# Side-chain swaps in a nanobody against a Vibrio helix-turn-helix regulator

A tyrosine sits in a loop amid an otherwise helical site of leucines, glutamines and charged residues. The site belongs to the target, a helix-turn-helix transcriptional regulator from the Vibrio harveyi group, and the binder is a 118-residue nanobody. All structures and binding outcomes here are computed, and none comes from an assay.

Target sequence, possibly a single domain: MLENYPQKTILDFVSMEEMQSLFGSRRSIYDQIQDGRLPKPLNPYGNRRMWPKSEILELQRAILLGYTKPQIKELVVELTAKRKELAESLVSPQEQKTELAK

Starting nanobody: QVQLQESGGGLVQAGGSLRLSCAGSGRTLSDYVVAWFRQAPGKEREFVSSINWSLGHRVYRDSVKGRFTIARDNAANAVYLQMNSLKPEDTAVYYCAAVDNATLEMYWGQGTQVTVSS

Numbering runs sequentially along each chain, without an antibody scheme. Each trial swaps binder residues in the running best, initially the starting design, and is compared with it.

## The CDRs around target Arg61, Leu65 and Tyr67

Trial 1 introduces p.Asn101Asp and p.Met106Val in CDR3, and the modelled complex seems more loosely bound. Beforehand, Asn101 grazes target Leu57 and Arg61, and Met106 grazes Leu65. The variant has no reliable pose, so the roles of the added charge and the shorter hydrophobic side chain cannot be separated.

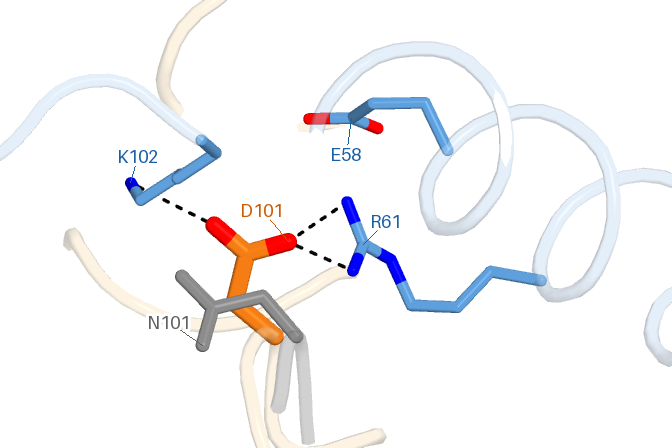
Close-up of p.Asn101Asp with target Glu58, Arg61 and Lys102, showing the old side chain in gray, the new one in orange and target residues in blue. The close-ups each come from a single predicted structure, whose polar contacts are dashed; the text goes by what most predictions agree on, which may be fewer bonds.

In trial 2, the CDR1 variant with p.Asp31Ala and p.Val33Phe is predicted to lose affinity. Asp31 only brushes target Arg61, whereas Val33 rests against Arg61 and Leu65. A phenyl ring may overfill the valine's space, but the placement is uncertain and neither swap is tested alone.

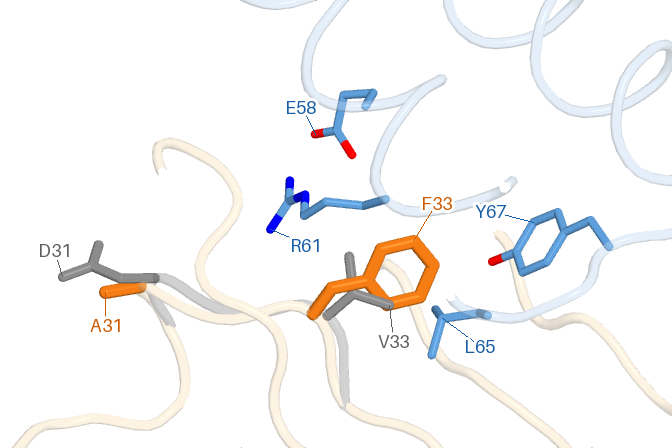
The p.Val33Phe and p.Asp31Ala variant laid onto the earlier pose, with target Glu58, Arg61, Leu65 and Tyr67.

Trial 3 combines p.Ser54Tyr and p.Val59Met in CDR2, rendering the binder stickier in the prediction. Ser54 scarcely reaches target Glu58, while Tyr54 hydrogen-bonds to target Tyr5 and lies against it and Lys82. Met59 keeps the valine's contacts with Tyr67 and Gln71 and extends to Glu74, which also gains a hydrogen bond from binder His57. Either longer side chain could help, and both enter the running best.

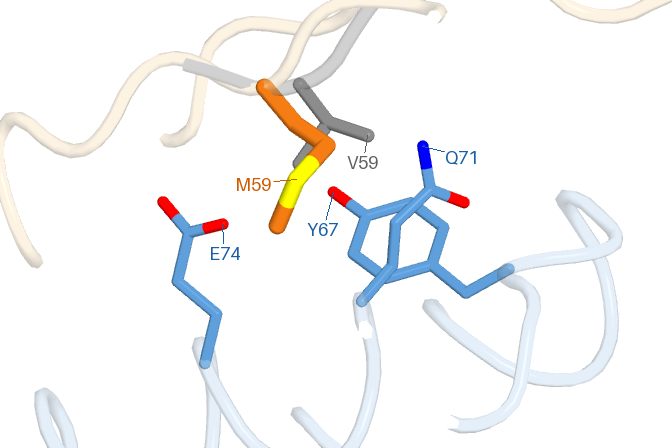
Close-up of p.Val59Met with target Tyr67, Gln71 and Glu74.

With p.Ala35Tyr in CDR1, the computed complex of trial 4 seems far more loosely bound. Ala35 sits against target Leu65, and the variant cannot be placed with confidence. A methyl group that already touches the target probably leaves no room for a ring.

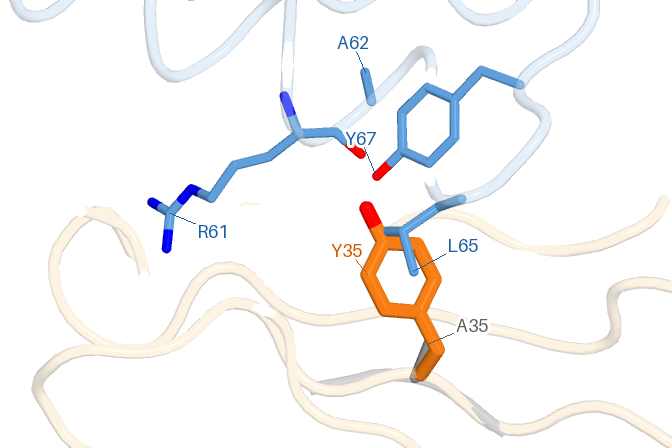
The p.Ala35Tyr variant laid onto the earlier pose, with target Arg61, Ala62, Leu65 and Tyr67.

## The Glu74–Glu78 helix face and the CDR3 contacts

In trial 5, the CDR2 variant p.His57Phe gains predicted affinity. His57 hydrogen-bonds to target Glu74 and touches Glu74 and Glu78. Phe57 gives up that bond but contacts both glutamates and Leu75. A nonpolar ring over the leucine and the glutamates' carbon chains appears to outweigh the bond, and Phe57 joins the running best.

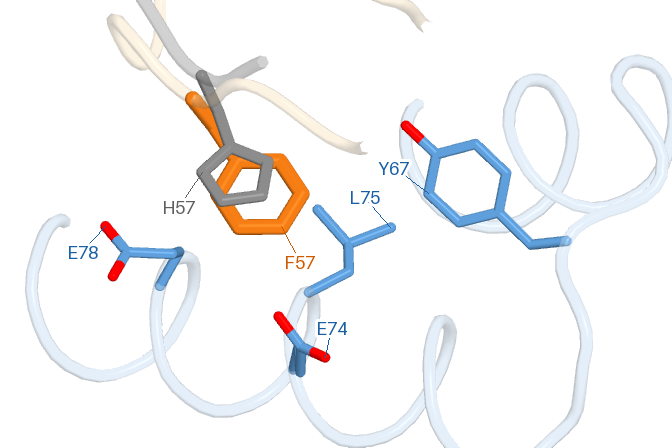
Close-up of p.His57Phe with target Tyr67, Glu74, Leu75 and Glu78.

In trial 6, p.Tyr32Phe and p.Phe57Gly leave the binder much less sticky, as modelled. Tyr32 in CDR1 has no lasting target contact, while glycine removes the whole ring from target Glu74, Leu75 and Glu78. No dependable pose results. Loss of the ring is the likelier cause, though it is not isolated.

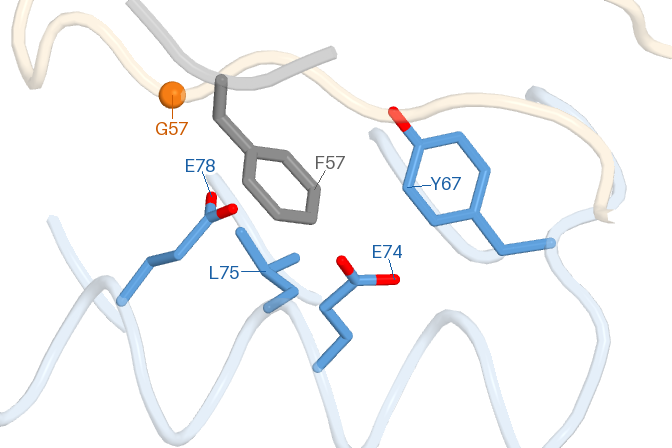
Close-up of p.Phe57Gly with target Tyr67, Glu74, Leu75 and Glu78.

With p.Asp31Gln and p.Asn101Leu, trial 7 gives a complex that is predicted to be more loosely bound. Neither residue at binder position 31 holds a contact. Asn101 lies against target Arg61, but Leu101 meets Leu22, Phe23, Gln60 and Ile63 in a different pose. The leucine may draw the binder toward another, largely hydrophobic patch, with no net benefit.

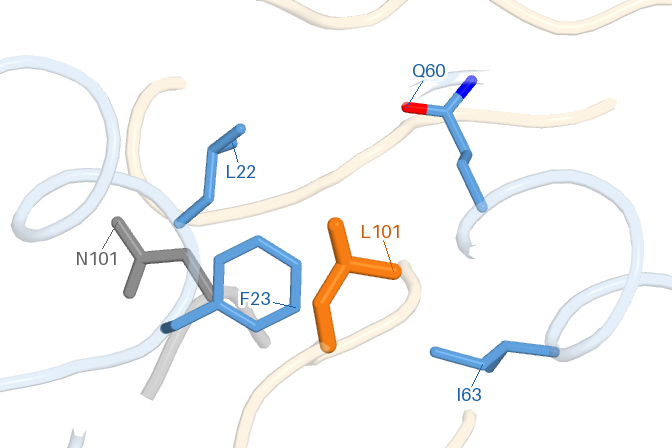
Close-up of p.Asn101Leu with target Leu22, Phe23, Gln60 and Ile63, the old binder laid onto the new pose.

The trial 8 variant, carrying p.Phe57Leu and p.Val99Asp, loses a great deal of predicted affinity and has no trustworthy pose. Leucine may cover target Glu74, Leu75 and Glu78 less well than a flat ring. In CDR3, aspartate puts a charge where Val99 touches Arg61 and the nonpolar Leu65. Either change could be responsible.

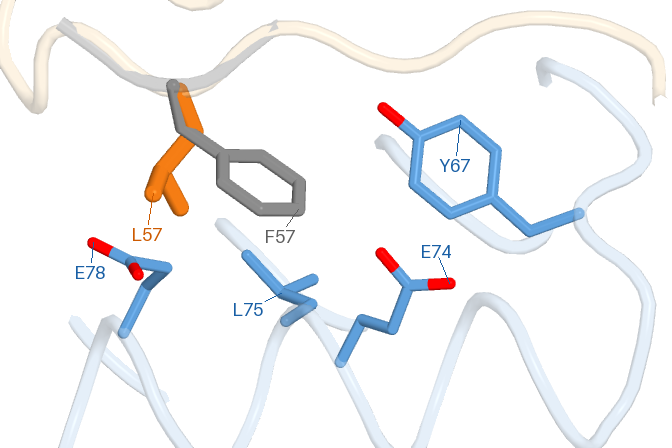
The p.Phe57Leu variant laid onto the earlier pose, with target Tyr67, Glu74, Leu75 and Glu78.

Trial 9 pairs p.Asn52Asp with p.Leu104Gln, making the binder stickier in the model. In CDR3, Leu104 merely leans on target Gln60 and Arg61, whereas Gln104 touches Arg61 and hydrogen-bonds to it and to the Leu57 backbone. In CDR2, Asp52 replaces a hydrogen bond to target Glu58 with a nearby like charge, and binder Val33 loses contact with Leu65. The glutamine's bonds plausibly outweigh these costs, although the swaps are not separated. Both are carried forward.

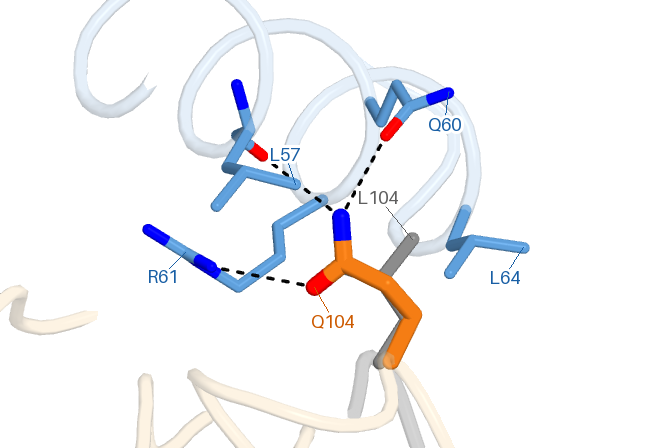
Close-up of p.Leu104Gln with target Leu57, Gln60, Arg61 and Leu64.

## CDR2 between target Tyr67 and Lys82

With p.Ser50Met and p.Asp100Gln, the predicted complex of trial 10 seems much more loosely bound. Ser50 in CDR2 hydrogen-bonds to target Tyr67, while Asp100 in CDR3 only skims Arg61. Methionine adds bulk and removes the hydroxyl, a possible cause, but the paired swaps and the unresolved pose leave this open.

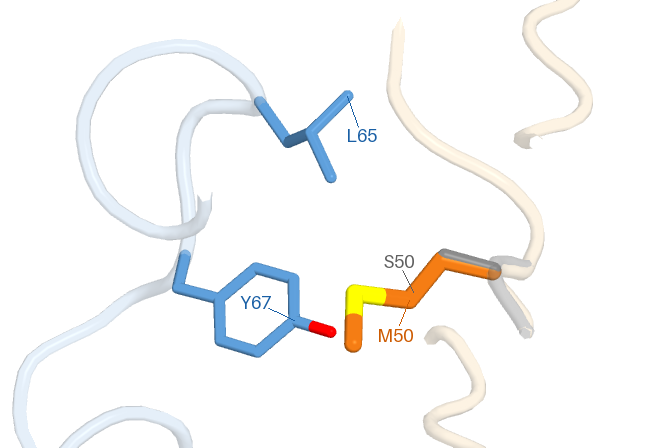
The p.Ser50Met variant laid onto the earlier pose, with target Leu65 and Tyr67.

In trial 11, the CDR2 variant with p.Tyr54Ala and p.Gly56Asn is expected to gain affinity. Tyr54, by now resting only on target Lys82, becomes an alanine that grazes Glu58. Neither Gly56 nor Asn56 makes a steady contact, and binder Val33 regains Leu65. These contacts do little to explain the gain, but the ring at 54 appears dispensable. Both swaps enter the running best.

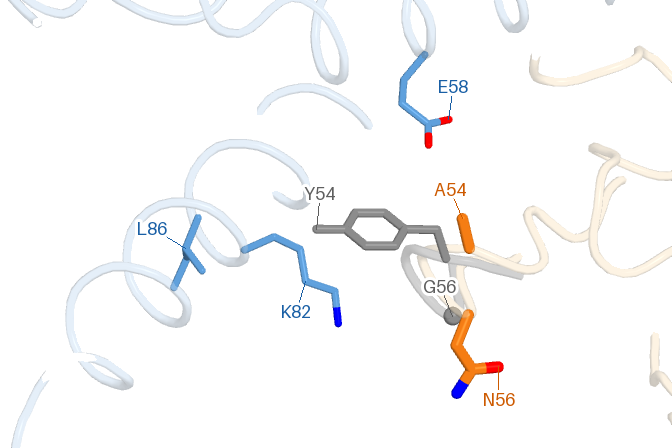
Close-up of p.Tyr54Ala and p.Gly56Asn with target Glu58, Lys82 and Leu86.

In trial 12, p.Leu55Thr in CDR2 renders the binder less sticky in the prediction. Leu55 spans target Glu58, Leu79 and Lys82, whereas Thr55 only brushes Lys82, and binder Val33 again leaves Leu65. Threonine is probably too short and polar to fill this space.

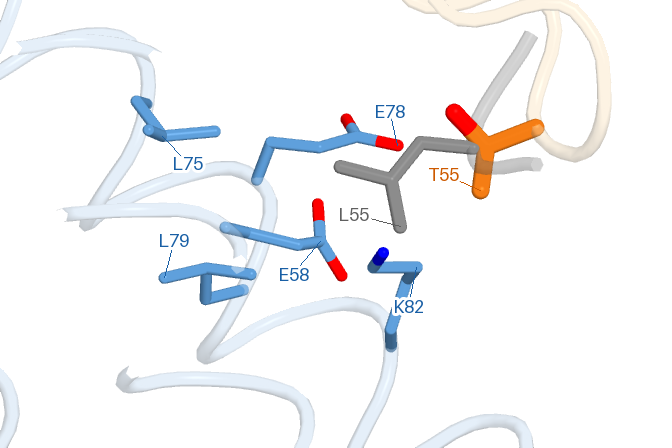
Close-up of p.Leu55Thr with target Glu58, Leu75, Glu78, Leu79 and Lys82.

## Polar and nonpolar contacts from Arg61 to Glu78

With p.Asn101Tyr, the modelled complex of trial 13 seems more loosely bound. In the running best, Asn101 touches target Arg61 and hydrogen-bonds to it through both backbone and side chain. Tyr101 keeps the contact and the backbone bond only, which suggests that the amide's bond matters.

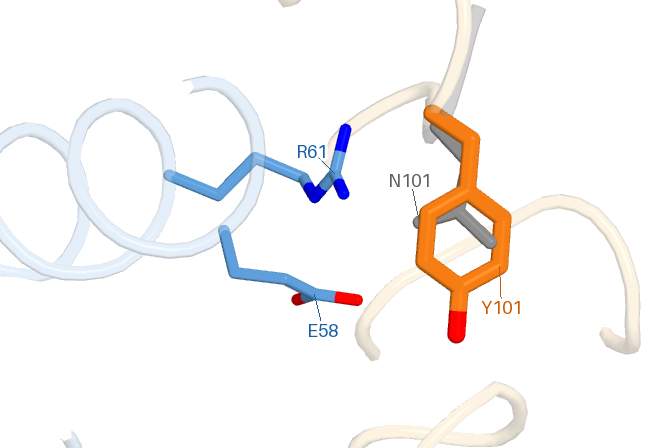
Close-up of p.Asn101Tyr with target Glu58 and Arg61.

The p.Phe57Tyr variant of trial 14 loses predicted affinity. Tyr57 stays on target Leu75 and Glu78 but leaves Glu74, and a new bond from the binder's Leu55 backbone to Lys82 does not compensate. As with histidine, a more polar ring seems to suit this surface less well than phenylalanine.

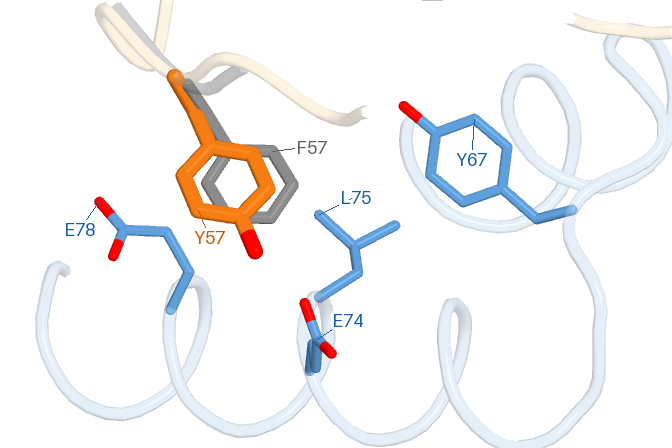
Close-up of p.Phe57Tyr with target Tyr67, Glu74, Leu75 and Glu78.

In trial 15, p.Gln104Ser is computed to make the binder less sticky. Gln104 now hydrogen-bonds to target Gln60, Arg61 and the Leu57 backbone, while Ser104 barely reaches Arg61 and Leu64. Binder Asn101 also loses a bond to Arg61. The position appears to need length as well as polarity.

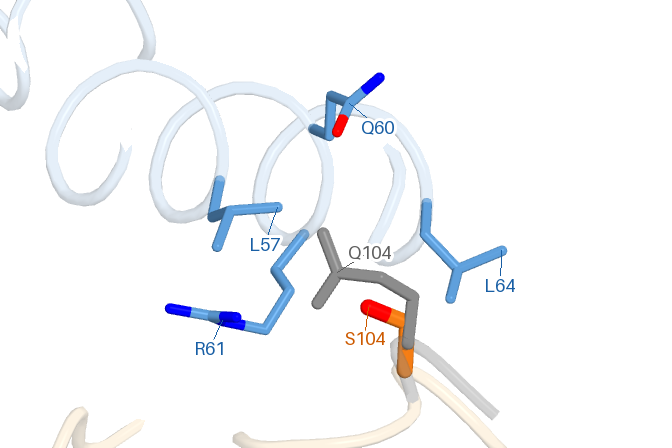
Close-up of p.Gln104Ser with target Leu57, Gln60, Arg61 and Leu64.

With p.Ser50Ile, trial 16 yields a far looser predicted complex and no reliable pose. Isoleucine cannot make the serine's hydrogen bond to target Tyr67 and, like methionine, is larger. Lost bonding, crowding or both may account for the drop.

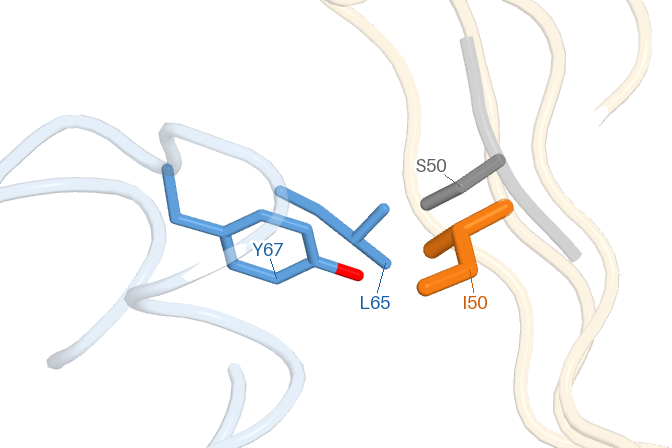
Close-up of p.Ser50Ile with target Leu65 and Tyr67.

In trial 17, the p.Val99Arg variant loses much of its predicted affinity, and its placement is uncertain. Val99 nestles against target Arg61 and Leu65, where arginine would bring both bulk and a like charge. Taken with the paired aspartate swap, this suggests that the spot suits neither charge.

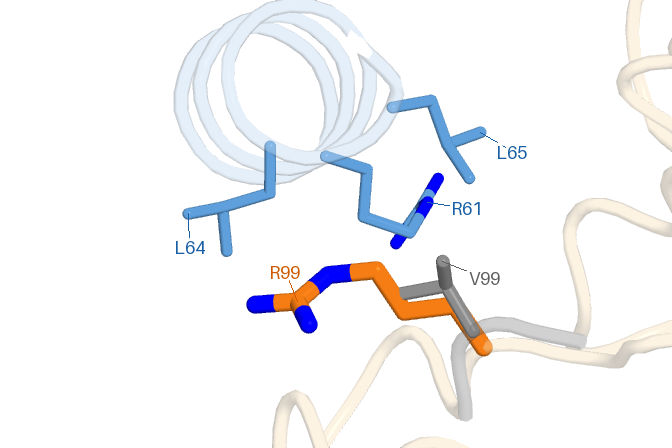
Close-up of p.Val99Arg with target Arg61, Leu64 and Leu65.

In trial 18, p.Met59Asn renders the modelled binder far less sticky. Met59 lies along target Tyr67, Gln71 and Glu74, whereas Asn59 touches Gly66 and hydrogen-bonds to Gln71 in a shifted pose. Binder Phe47 and Ser50 both leave Tyr67, for Gly66 and the Leu65 backbone respectively. A nonpolar residue at 59, whether valine or methionine, seems to hold the binder in register on the tyrosine.

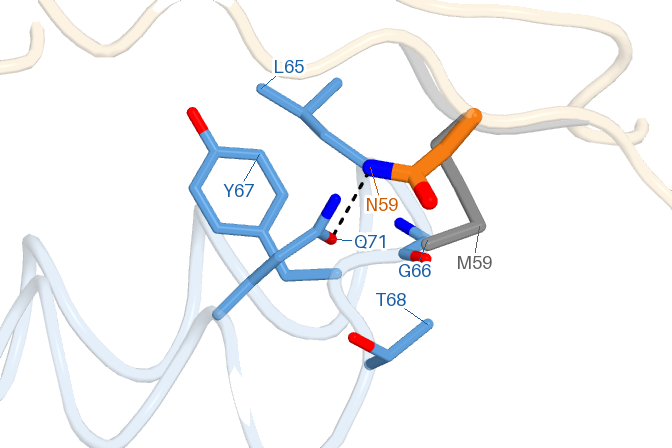
Close-up of p.Met59Asn with target Leu65, Gly66, Tyr67, Thr68 and Gln71, the old binder laid onto the new pose.

With p.Asn101Asp alone, the computed complex of trial 19 seems far more loosely bound. Asp101 and binder Asp52 both form salt bridges with target Arg61. However, position 101 loses the asparagine's hydrogen bonds and sits near the like-charged Glu58, and binder Gln104 loses its bonds to Gln60 and Arg61. The salt bridges apparently cannot offset the repulsion and the disrupted network.

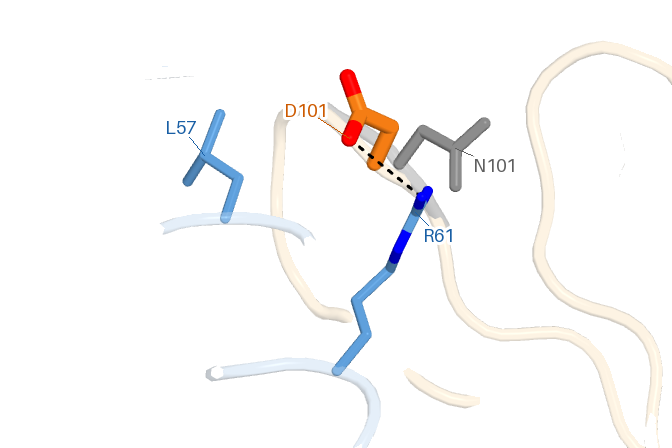
Close-up of p.Asn101Asp with target Leu57 and Arg61.

## What the target wants from a binder

The overall best is the trial 11 design, which differs from the start by p.Asn52Asp, p.Ser54Ala, p.Gly56Asn, p.His57Phe, p.Val59Met and p.Leu104Gln. It is predicted to bind far better than the start, with moderate confidence in its interface.

Final nanobody: QVQLQESGGGLVQAGGSLRLSCAGSGRTLSDYVVAWFRQAPGKEREFVSSIDWALNFRMYRDSVKGRFTIARDNAANAVYLQMNSLKPEDTAVYYCAAVDNATQEMYWGQGTQVTVSS

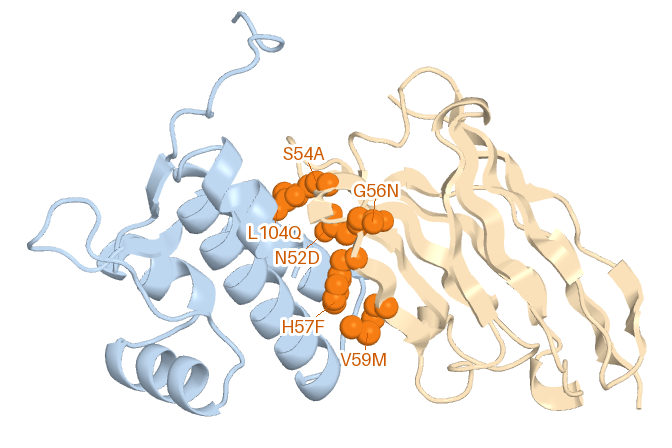
The whole final complex, with the target in pale blue, the binder in pale orange and side chains that differ from the start as orange spheres.

The predictions favor nonpolar side chains in CDR2: Leu55 against target Leu79 and Lys82, Phe57 across Glu74, Leu75 and Glu78, and Met59 along Tyr67. That tyrosine also takes a hydrogen bond from the small Ser50 and contacts framework Phe47. Two more framework residues, Tyr60 and Lys65, add a backbone bond to target Gln71 and a salt bridge to Glu74, though neither is varied.

Around target Leu65, the models favor compact nonpolar residues at binder positions 35 and 99, and probably 33. At target Arg61 they favor the neutral amides of Asn101 and Gln104. They disfavor bulk at 35 and 50, charge at 99 and 101, short polar residues at 55, 59 and 104, and a more polar ring at 57.